# Mutating a minibinder against a fungal SANT domain protein

The surface this binder covers is a mostly helical patch on a SANT domain containing protein from Pyrenophora tritici-repentis. Small alanines lie in the middle, with a methionine beside them and an aspartate on either flank.

The target sequence: MNGYSWTPALDAAIIAGRSMKDSFVQIALQLEIHKDAVRNRWNYLKDTNRVPDDVMDALRRVHKPKPPFSQADDEAIVREYMSGVDRDKIQEVLRLEGRSPNEVRDRCFKLEKERPPVWENAMMRAMIKGEGKKNNYAWKL

The 90-residue starting binder: MTKEERLREAARDFPDPRKAVGAVDTALEVVRELQKSGRYPPHLRSARRRLRRMKRKLESGSASVEDLSDEFLYVVALLILIVPKLAAAQ

A model of the two together, with the target as the first chain:
């Protein structure tokens, strides 16, 4: 059973650590308190509105979901892949706003697995132009 | 005194209304020293804004040390966390 006597100073330290984006493990280590107790106290402080609004707003921006890949993004990803660009290098070419190379690579894998119309149309165009021989995908079918 | 020691002393002093403005000034001095690194600009700007606002409220009498205690503790805790992060980046 966790019997910590919570104080305003401990609460302030938890809030400050979260404002700095420290993990519960890092905060727990610094305070010498179990990470589960730190996490439970943090949730209590949030649920009782004791966390300053600007701290909460900053944390929400960090967890803001990214927009989905648009059809134009998907078309560009598939076009580069069909032209022979390695999946890991597509983002270096496209420089899609707010995306990492790994996110673009993973999107390319998903498009190949699910084969939506954007994928099938690009495959068809590549085969017609003869560009498929530059891309190993056609040989792996 | 180290920055951490100054900040902890300020947190101990703040509840005494006779020492509260001095405690806020000590924290402001530490913020200025930390800002020289150029690191953590949003956090340090926020800390400075909060401390200046707290000082104005204490001097005008529009807020008591009890009213501001939780906010001051948060600012001190934030600055204490930043100090070793800057030293580790040397």
């Amino acid at each position: 059973m966790n019997g910590y006597s919570w104080t305003p100073a401990l609460d302030a330290a938890i809030i400050a650590g979260r404002s700095m984006k420290d993990s519960f493990v890092q905060i727990a280590l610094q305070l010498e308190i179990h990470k589960d107790a730190v996490r439970n106290r943090w949730n209590y402080l949030k649920d009782t509105n004791r966390v300053p609004d600007d701290v909460m707003d900053a944390l929400r921006r960090v967890h803001k979901p990214k927009p989905p890949f648009s059809q134009a993004d998907d078309e560009a990803i598939v076009r580069e892949y069909m032209s022979g660009v390695d999946r890991d290098k597509i983002q270096e070419v496209l420089r899609l706003e707010g995306r990492s190379p790994n996110e673009v690579r993973d999107r390319c894998f998903k498009l190949e697995k699910e084969r939506p119309p954007v994928w099938e149309n690009a495959m068809m165009r590549a085969m017609i132009k003869g560009e498929g021989k530059k891309n190993n995908y056609a040989w792996k079918l | 005194m180290t920055k951490e020691e100054r900040l902890r002393e300020a947190a101990r002093d703040f509840p005494d209304p006779r020492k509260a403005v001095g405690a806020v000034d000590t924290a402001l001095e530490v913020v200025r020293e930390l800002q020289k690194s150029g690191r953590y600009p949003p956090h340090l700007r926020s800390a400075r804004r909060r401390l200046r606002r707290m000082k104005r409220k204490l001097e005008s009498g529009s807020a008591s040390v009890e009213d501001l205690s939780d906010e001051f503790l948060y600012v001190v805790a934030l600055l204490i966390l930043i100090v070793p992060k800057l030293a580790a980046a040397q």

Every structure and binding effect here is a computational prediction, not a laboratory measurement.

The binder's fourth helix lays L73, Y74, A77, L78, L81, I82 and K85 along the target, from P8 to D22. Its third helix contributes H43 and R50, and a loop supplies Y40. Each mutant is built on the running best and compared with it. Mutations always refer to the binder.

## K85R

In the K85R variant, predicted recognition of the target improves over the starting design. Like lysine, this fourth-helix arginine packs against target M20 and forms a salt bridge with D22. The contacts don't explain the gain, though arginine's broad charged group may meet the carboxylate more comfortably. K85R is carried forward.

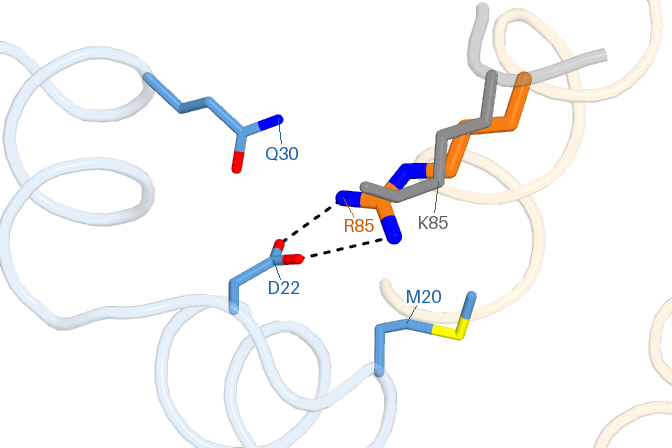
K85R near target M20, D22 and Q30, with the old side chain gray, the new one orange and target residues blue. Throughout, dashed lines are the polar contacts of just the one model drawn; only those that persist from model to model count as bonds in the text.

## H43N

Introduced into the running best, H43N produces a large loss in predicted binding. Histidine hydrogen-bonds to the backbone of target S19 and leans on M20, whereas the mutant finds no reliable binding position. Asparagine can also donate a hydrogen bond, but may be a poorer substitute for a ring against methionine.

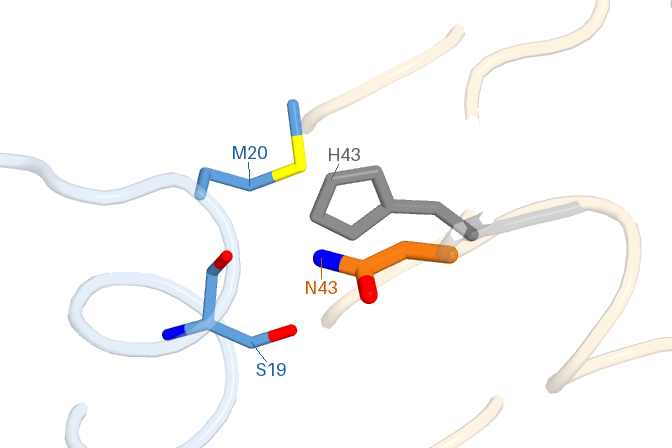
H43N overlaid on the earlier design's pose, with target S19 and M20.

## L78F

The next change is L78F, and the computed outcome is a steep decline. Leucine rests against target M20 from the fourth helix. With phenylalanine, the complex cannot be placed with confidence, perhaps because the rigid ring needs more room than there is.

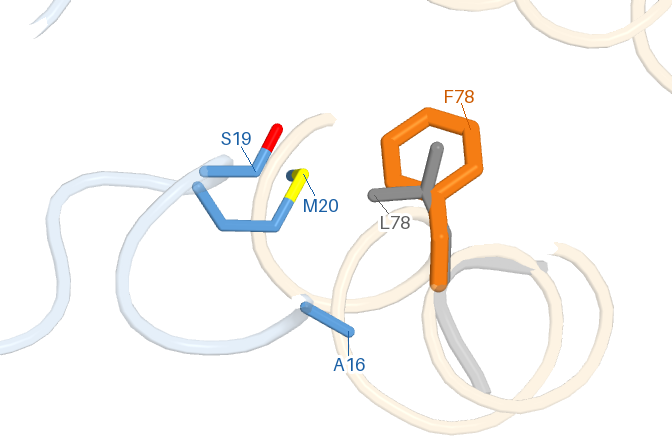
L78F overlaid on the earlier design's pose, with target A16, S19 and M20.

## H43N and P84T

With H43N and P84T, modelled recognition is far poorer than in the running best. N43 only grazes target S19 and M20, and binder Y40 loses its own contact with M20. Position 84 makes no lasting target contact as either residue. H43N is the likelier cause, having done badly alone.

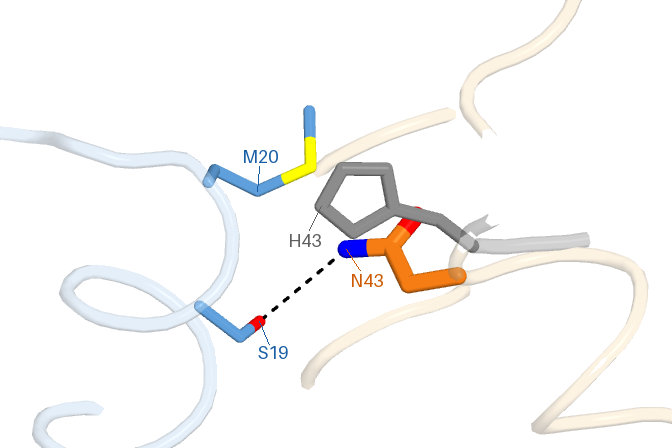
H43N beside target S19 and M20.

## R50D and L81R

Together, R50D and L81R produce a large predicted loss, with no dependable pose. R50 had a salt bridge with target D54, where aspartate would bring like charges together. L81 covered target A16, a greasy spot ill suited to arginine's charge. Either could be responsible.

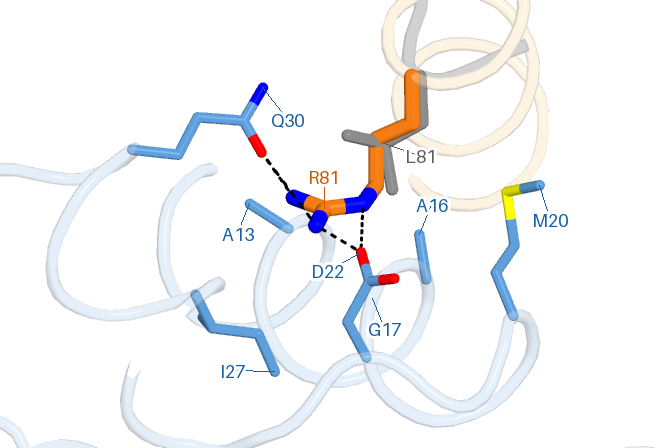
L81R among target A13, A16, G17, M20, D22, I27 and Q30.

## L78V

The change to L78V leaves computed binding about the same. The shorter valine gives up target M20 and packs against A16 instead. This position seems to tolerate shrinking better than growing. The running best keeps leucine.

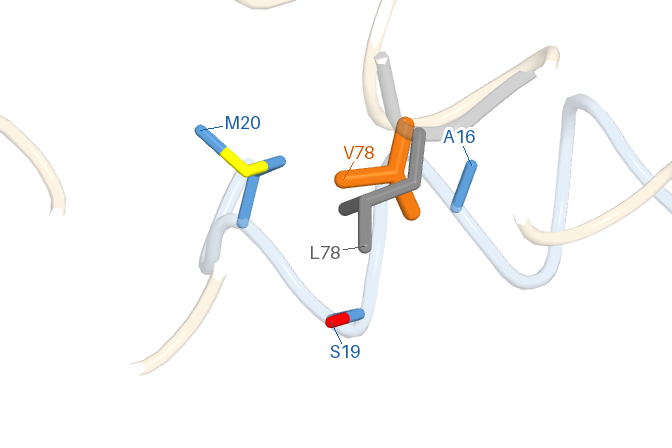
L78V with target A16, S19 and M20.

## D70M and L73V

In the D70M and L73V variant, predicted recognition is far poorer. On the fourth helix, D70 only brushed target P8, while methionine reaches P8, D11 and A12. Position 73 trades P8 for A12. The contacts don't account for the loss, and a larger footprint is evidently no guarantee of a better design.

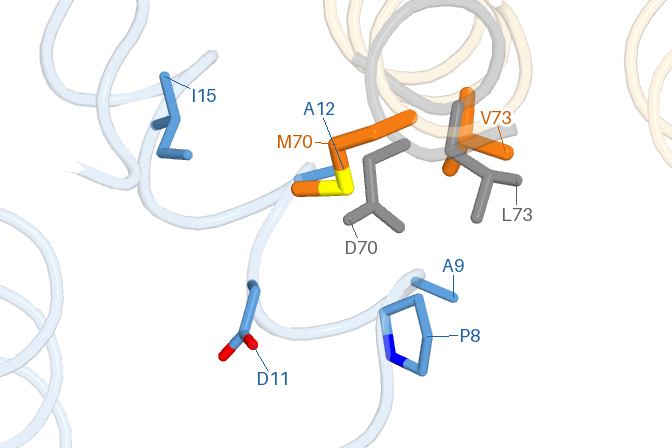
D70M and L73V with target P8, A9, D11, A12 and I15.

## S46A and R50Y

Introducing S46A and R50Y causes a large drop in modelled binding and leaves the pose uncertain. Both third-helix positions faced target D54, S46 lightly and R50 through a salt bridge. Removing a hydroxyl and a positive charge may leave that carboxylate poorly partnered.

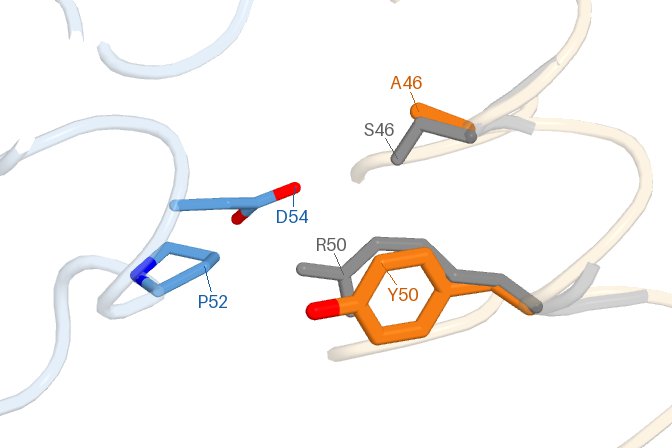
S46A and R50Y overlaid on the earlier design's pose, with target P52 and D54.

## R50Q

The binder takes R50Q, and the predicted outcome is a sharp decline. Where arginine paired with target D54, the shorter, neutral glutamine makes only glancing contact. A polar side chain apparently isn't enough unless it engages the aspartate.

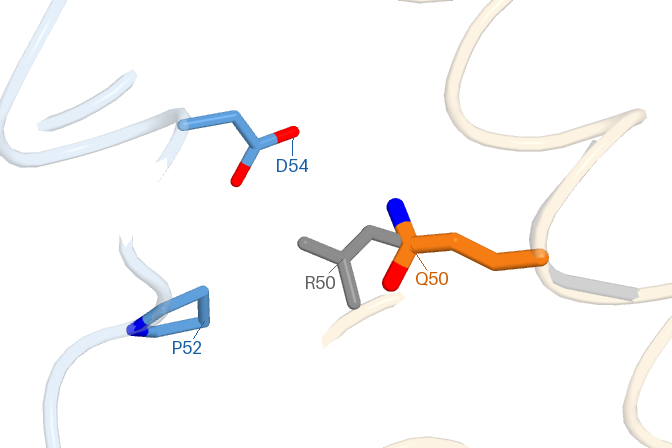
R50Q with target P52 and D54.

## L78I and L81F

With L78I and L81F, computed recognition is much poorer, and no trustworthy pose emerges. The leucines covered target M20 and A16, respectively. Both replacements are hydrophobic, so shape is the likelier problem, whether isoleucine's branching near the backbone or phenylalanine's bulk.

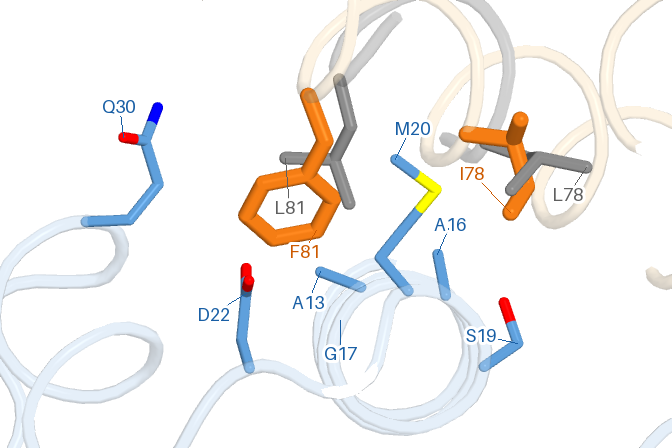
L78I and L81F with target A13, A16, G17, S19, M20, D22 and Q30.

## R50Y

On its own, R50Y produces a large loss in predicted binding. The salt bridge to target D54 is gone, and the binder has no well-defined placement. Tyrosine's long, rigid ring may hold its hydroxyl away from the carboxylate. This mutation could alone account for the decline seen alongside S46A.

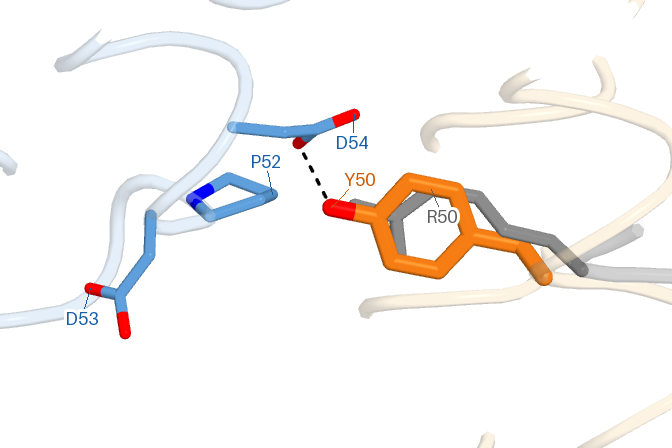
R50Y with target P52, D53 and D54.

## A77F and I82R

Changing the binder by A77F and I82R brings a steep modelled decline, without a convincing pose. A77 sat against target A12, a close fit that probably leaves little space for a ring. I82 packed against target M20, where arginine would add charge to an oily cluster. The two effects can't be separated.

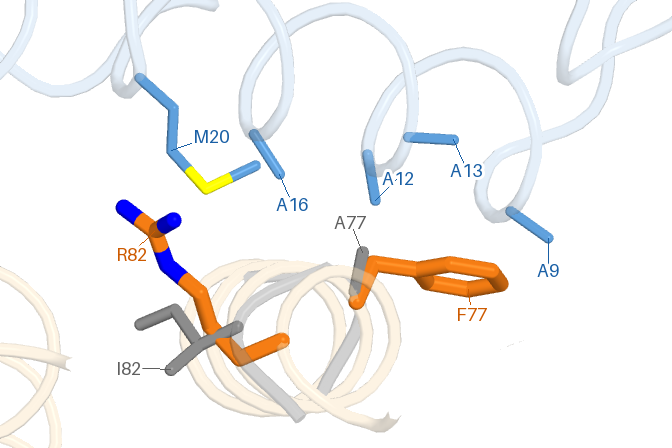
A77F and I82R with target A9, A12, A13, A16 and M20.

## Y40M and R85N

In the Y40M and R85N variant, expected recognition is far poorer, and the pose is unresolved. Both original residues touched target M20, and R85 also paired with D22. Methionine lacks the loop tyrosine's flat face, and asparagine lacks arginine's reach and charge, so either may matter.

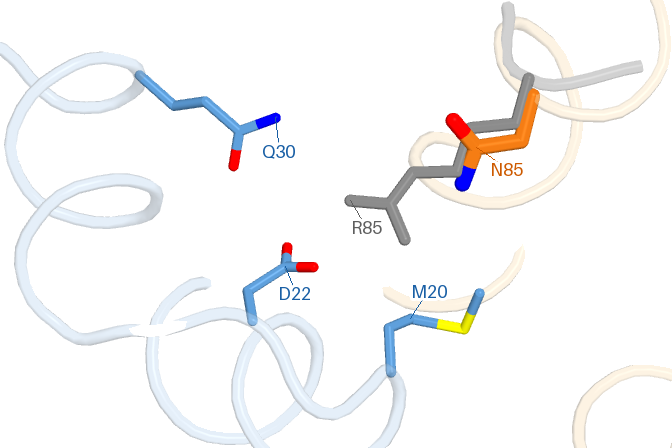
R85N overlaid on the earlier design's pose, with target M20, D22 and Q30.

## R49Y

R49Y produces essentially no net change in predicted binding. Neither side chain holds a contact with the target from this third-helix position, which probably explains why tyrosine is tolerated here but not next door at 50. The mutation is not kept.

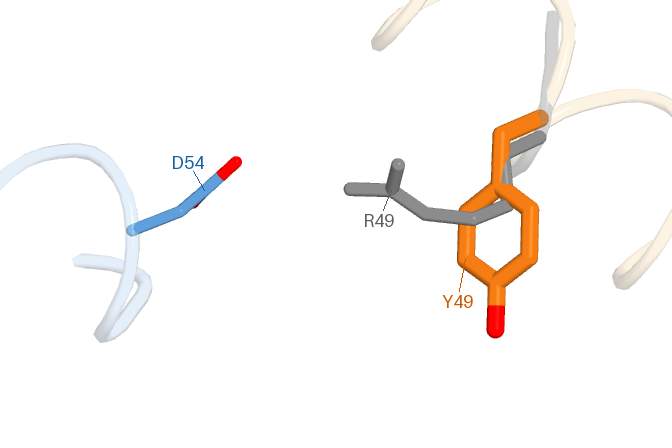
R49Y with target D54.

## S46E and R85K

The binder receives S46E and R85K, and the computed outcome is a large decline, with no reliable pose. Glutamate replaces a serine that skimmed target D54, so charge repulsion is plausible. Lysine undoes the earlier gain beside target M20 and D22, though it did support a bound pose in the starting design.

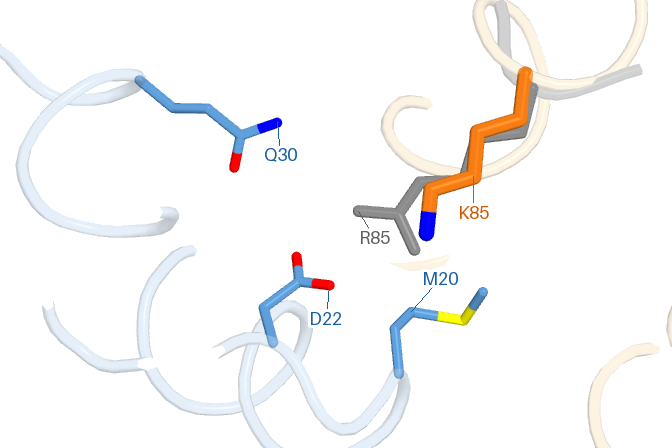
R85K overlaid on the earlier design's pose, with target M20, D22 and Q30.

## Y74F and A77S

With Y74F and A77S, predicted recognition roughly equals that of the running best. Phenylalanine loses the hydrogen bond to target S19, but keeps I15, A16, S19 and V55 under its ring and adds P52. Serine still fits against target A12. The ring seems to matter more than its hydroxyl. Neither mutation is carried forward.

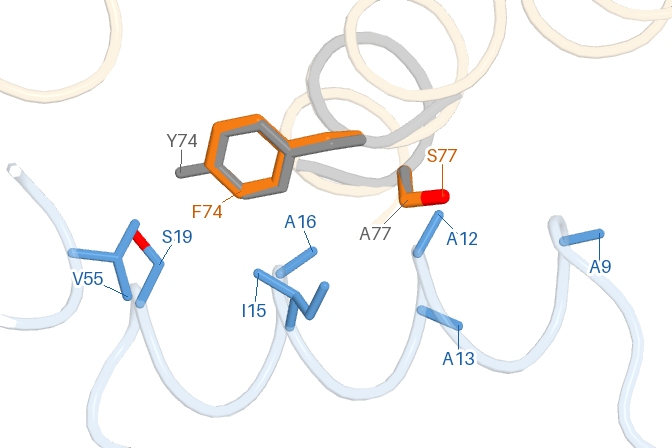
Y74F and A77S with target A9, A12, A13, I15, A16, S19 and V55.

## P42K and R50H

Introduced together, P42K and R50H produce a gain in modelled binding. Histidine replaces the salt bridge to target D54 with a hydrogen bond, so a salt bridge is not essential. Its compact ring may present a donor where glutamine and tyrosine cannot. Position 42 has no persistent target contact before or after, but replacing proline could affect the third helix, so the credit stays with the pair. Both join K85R in the running best.

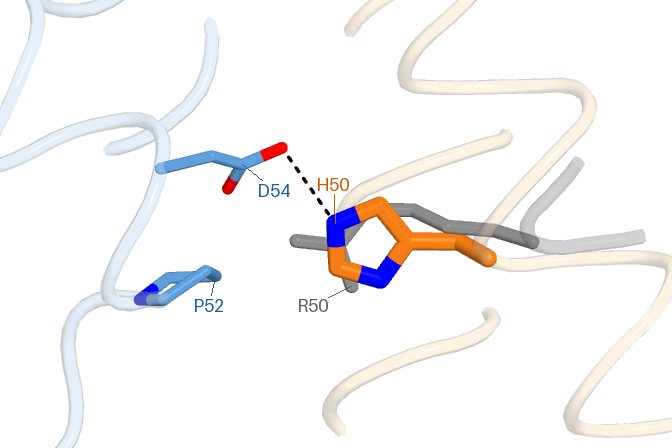
R50H with target P52 and D54.

## H43N and L86I

The changes are now H43N and L86I, and the predicted outcome is a decline. This time N43 keeps both the hydrogen bond to the backbone of target S19 and the packing against M20. Position 86 makes no regular target contact either way. The contacts offer no explanation, although all the mutants carrying N43 have fared worse.

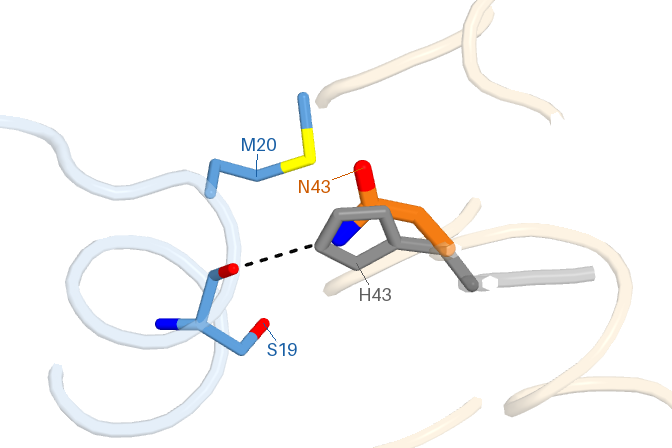
H43N next to target S19 and M20.

## K57E and R85K

In the K57E and R85K variant, computed recognition is far poorer. K85 still touches target M20, but the salt bridge with D22 is lost. Position 57, on the third helix, has no sustained target contact with either charge. Lysine made that bridge in the starting design, so the charge reversal at 57 may contribute indirectly.

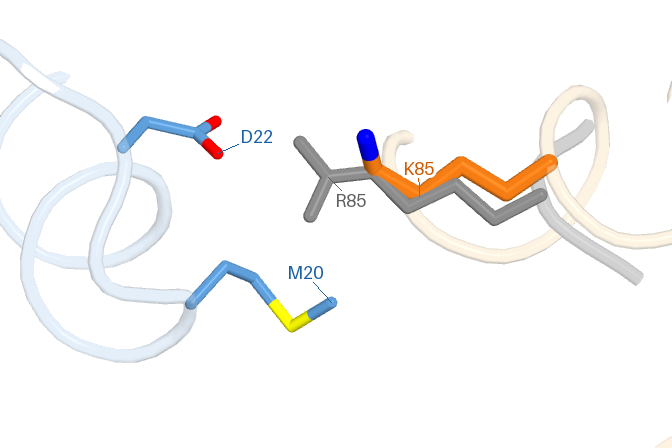
R85K with target M20 and D22.

## What this target wants from a binder

The best design carries P42K, R50H and K85R, and its predicted binding is far better than the start's.

Its sequence: MTKEERLREAARDFPDPRKAVGAVDTALEVVRELQKSGRYPKHLRSARRHLRRMKRKLESGSASVEDLSDEFLYVVALLILIVPRLAAAQ

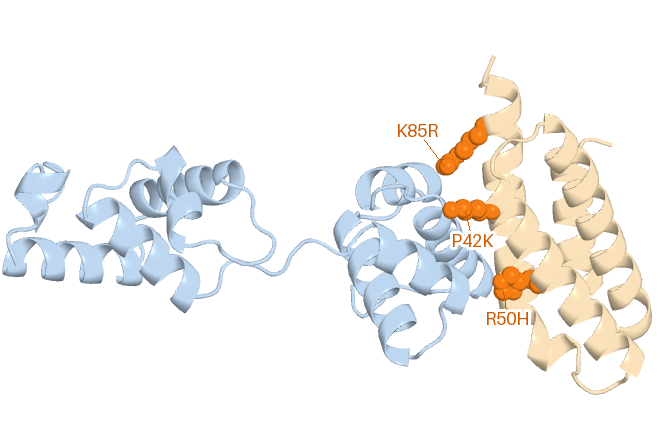
The whole final complex, target pale blue and binder pale orange, with side chains that differ from the start as orange spheres.

The predictions favor a close-fitting, largely hydrophobic center. In the confidently modelled final interface, binder Y40, H43, L78, I82 and R85 surround target M20, and H43 also hydrogen-bonds to the S19 backbone. Binder L73, A77 and L81 cover target P8, A12 and A16, respectively, while Y74 spreads across I15, A16, S19, P52 and V55. The results support histidine at 43, an aromatic ring at 74, a small residue at 77, and leucine or valine at 78.

On the flanks, the predictions favor good partners for the target's aspartates. Arginine at 85 is preferred to lysine beside D22. Target D54 takes hydrogen bonds from binder S46 and H50 in the final design, and arginine also serves at 50.

The clearest things to avoid are asparagine at 43, phenylalanine at 78, and glutamine or tyrosine at 50. Acidic residues facing target D54, and extra bulk or charge at binder positions 77, 81 and 82, also look unfavorable, though that evidence comes only from paired mutations.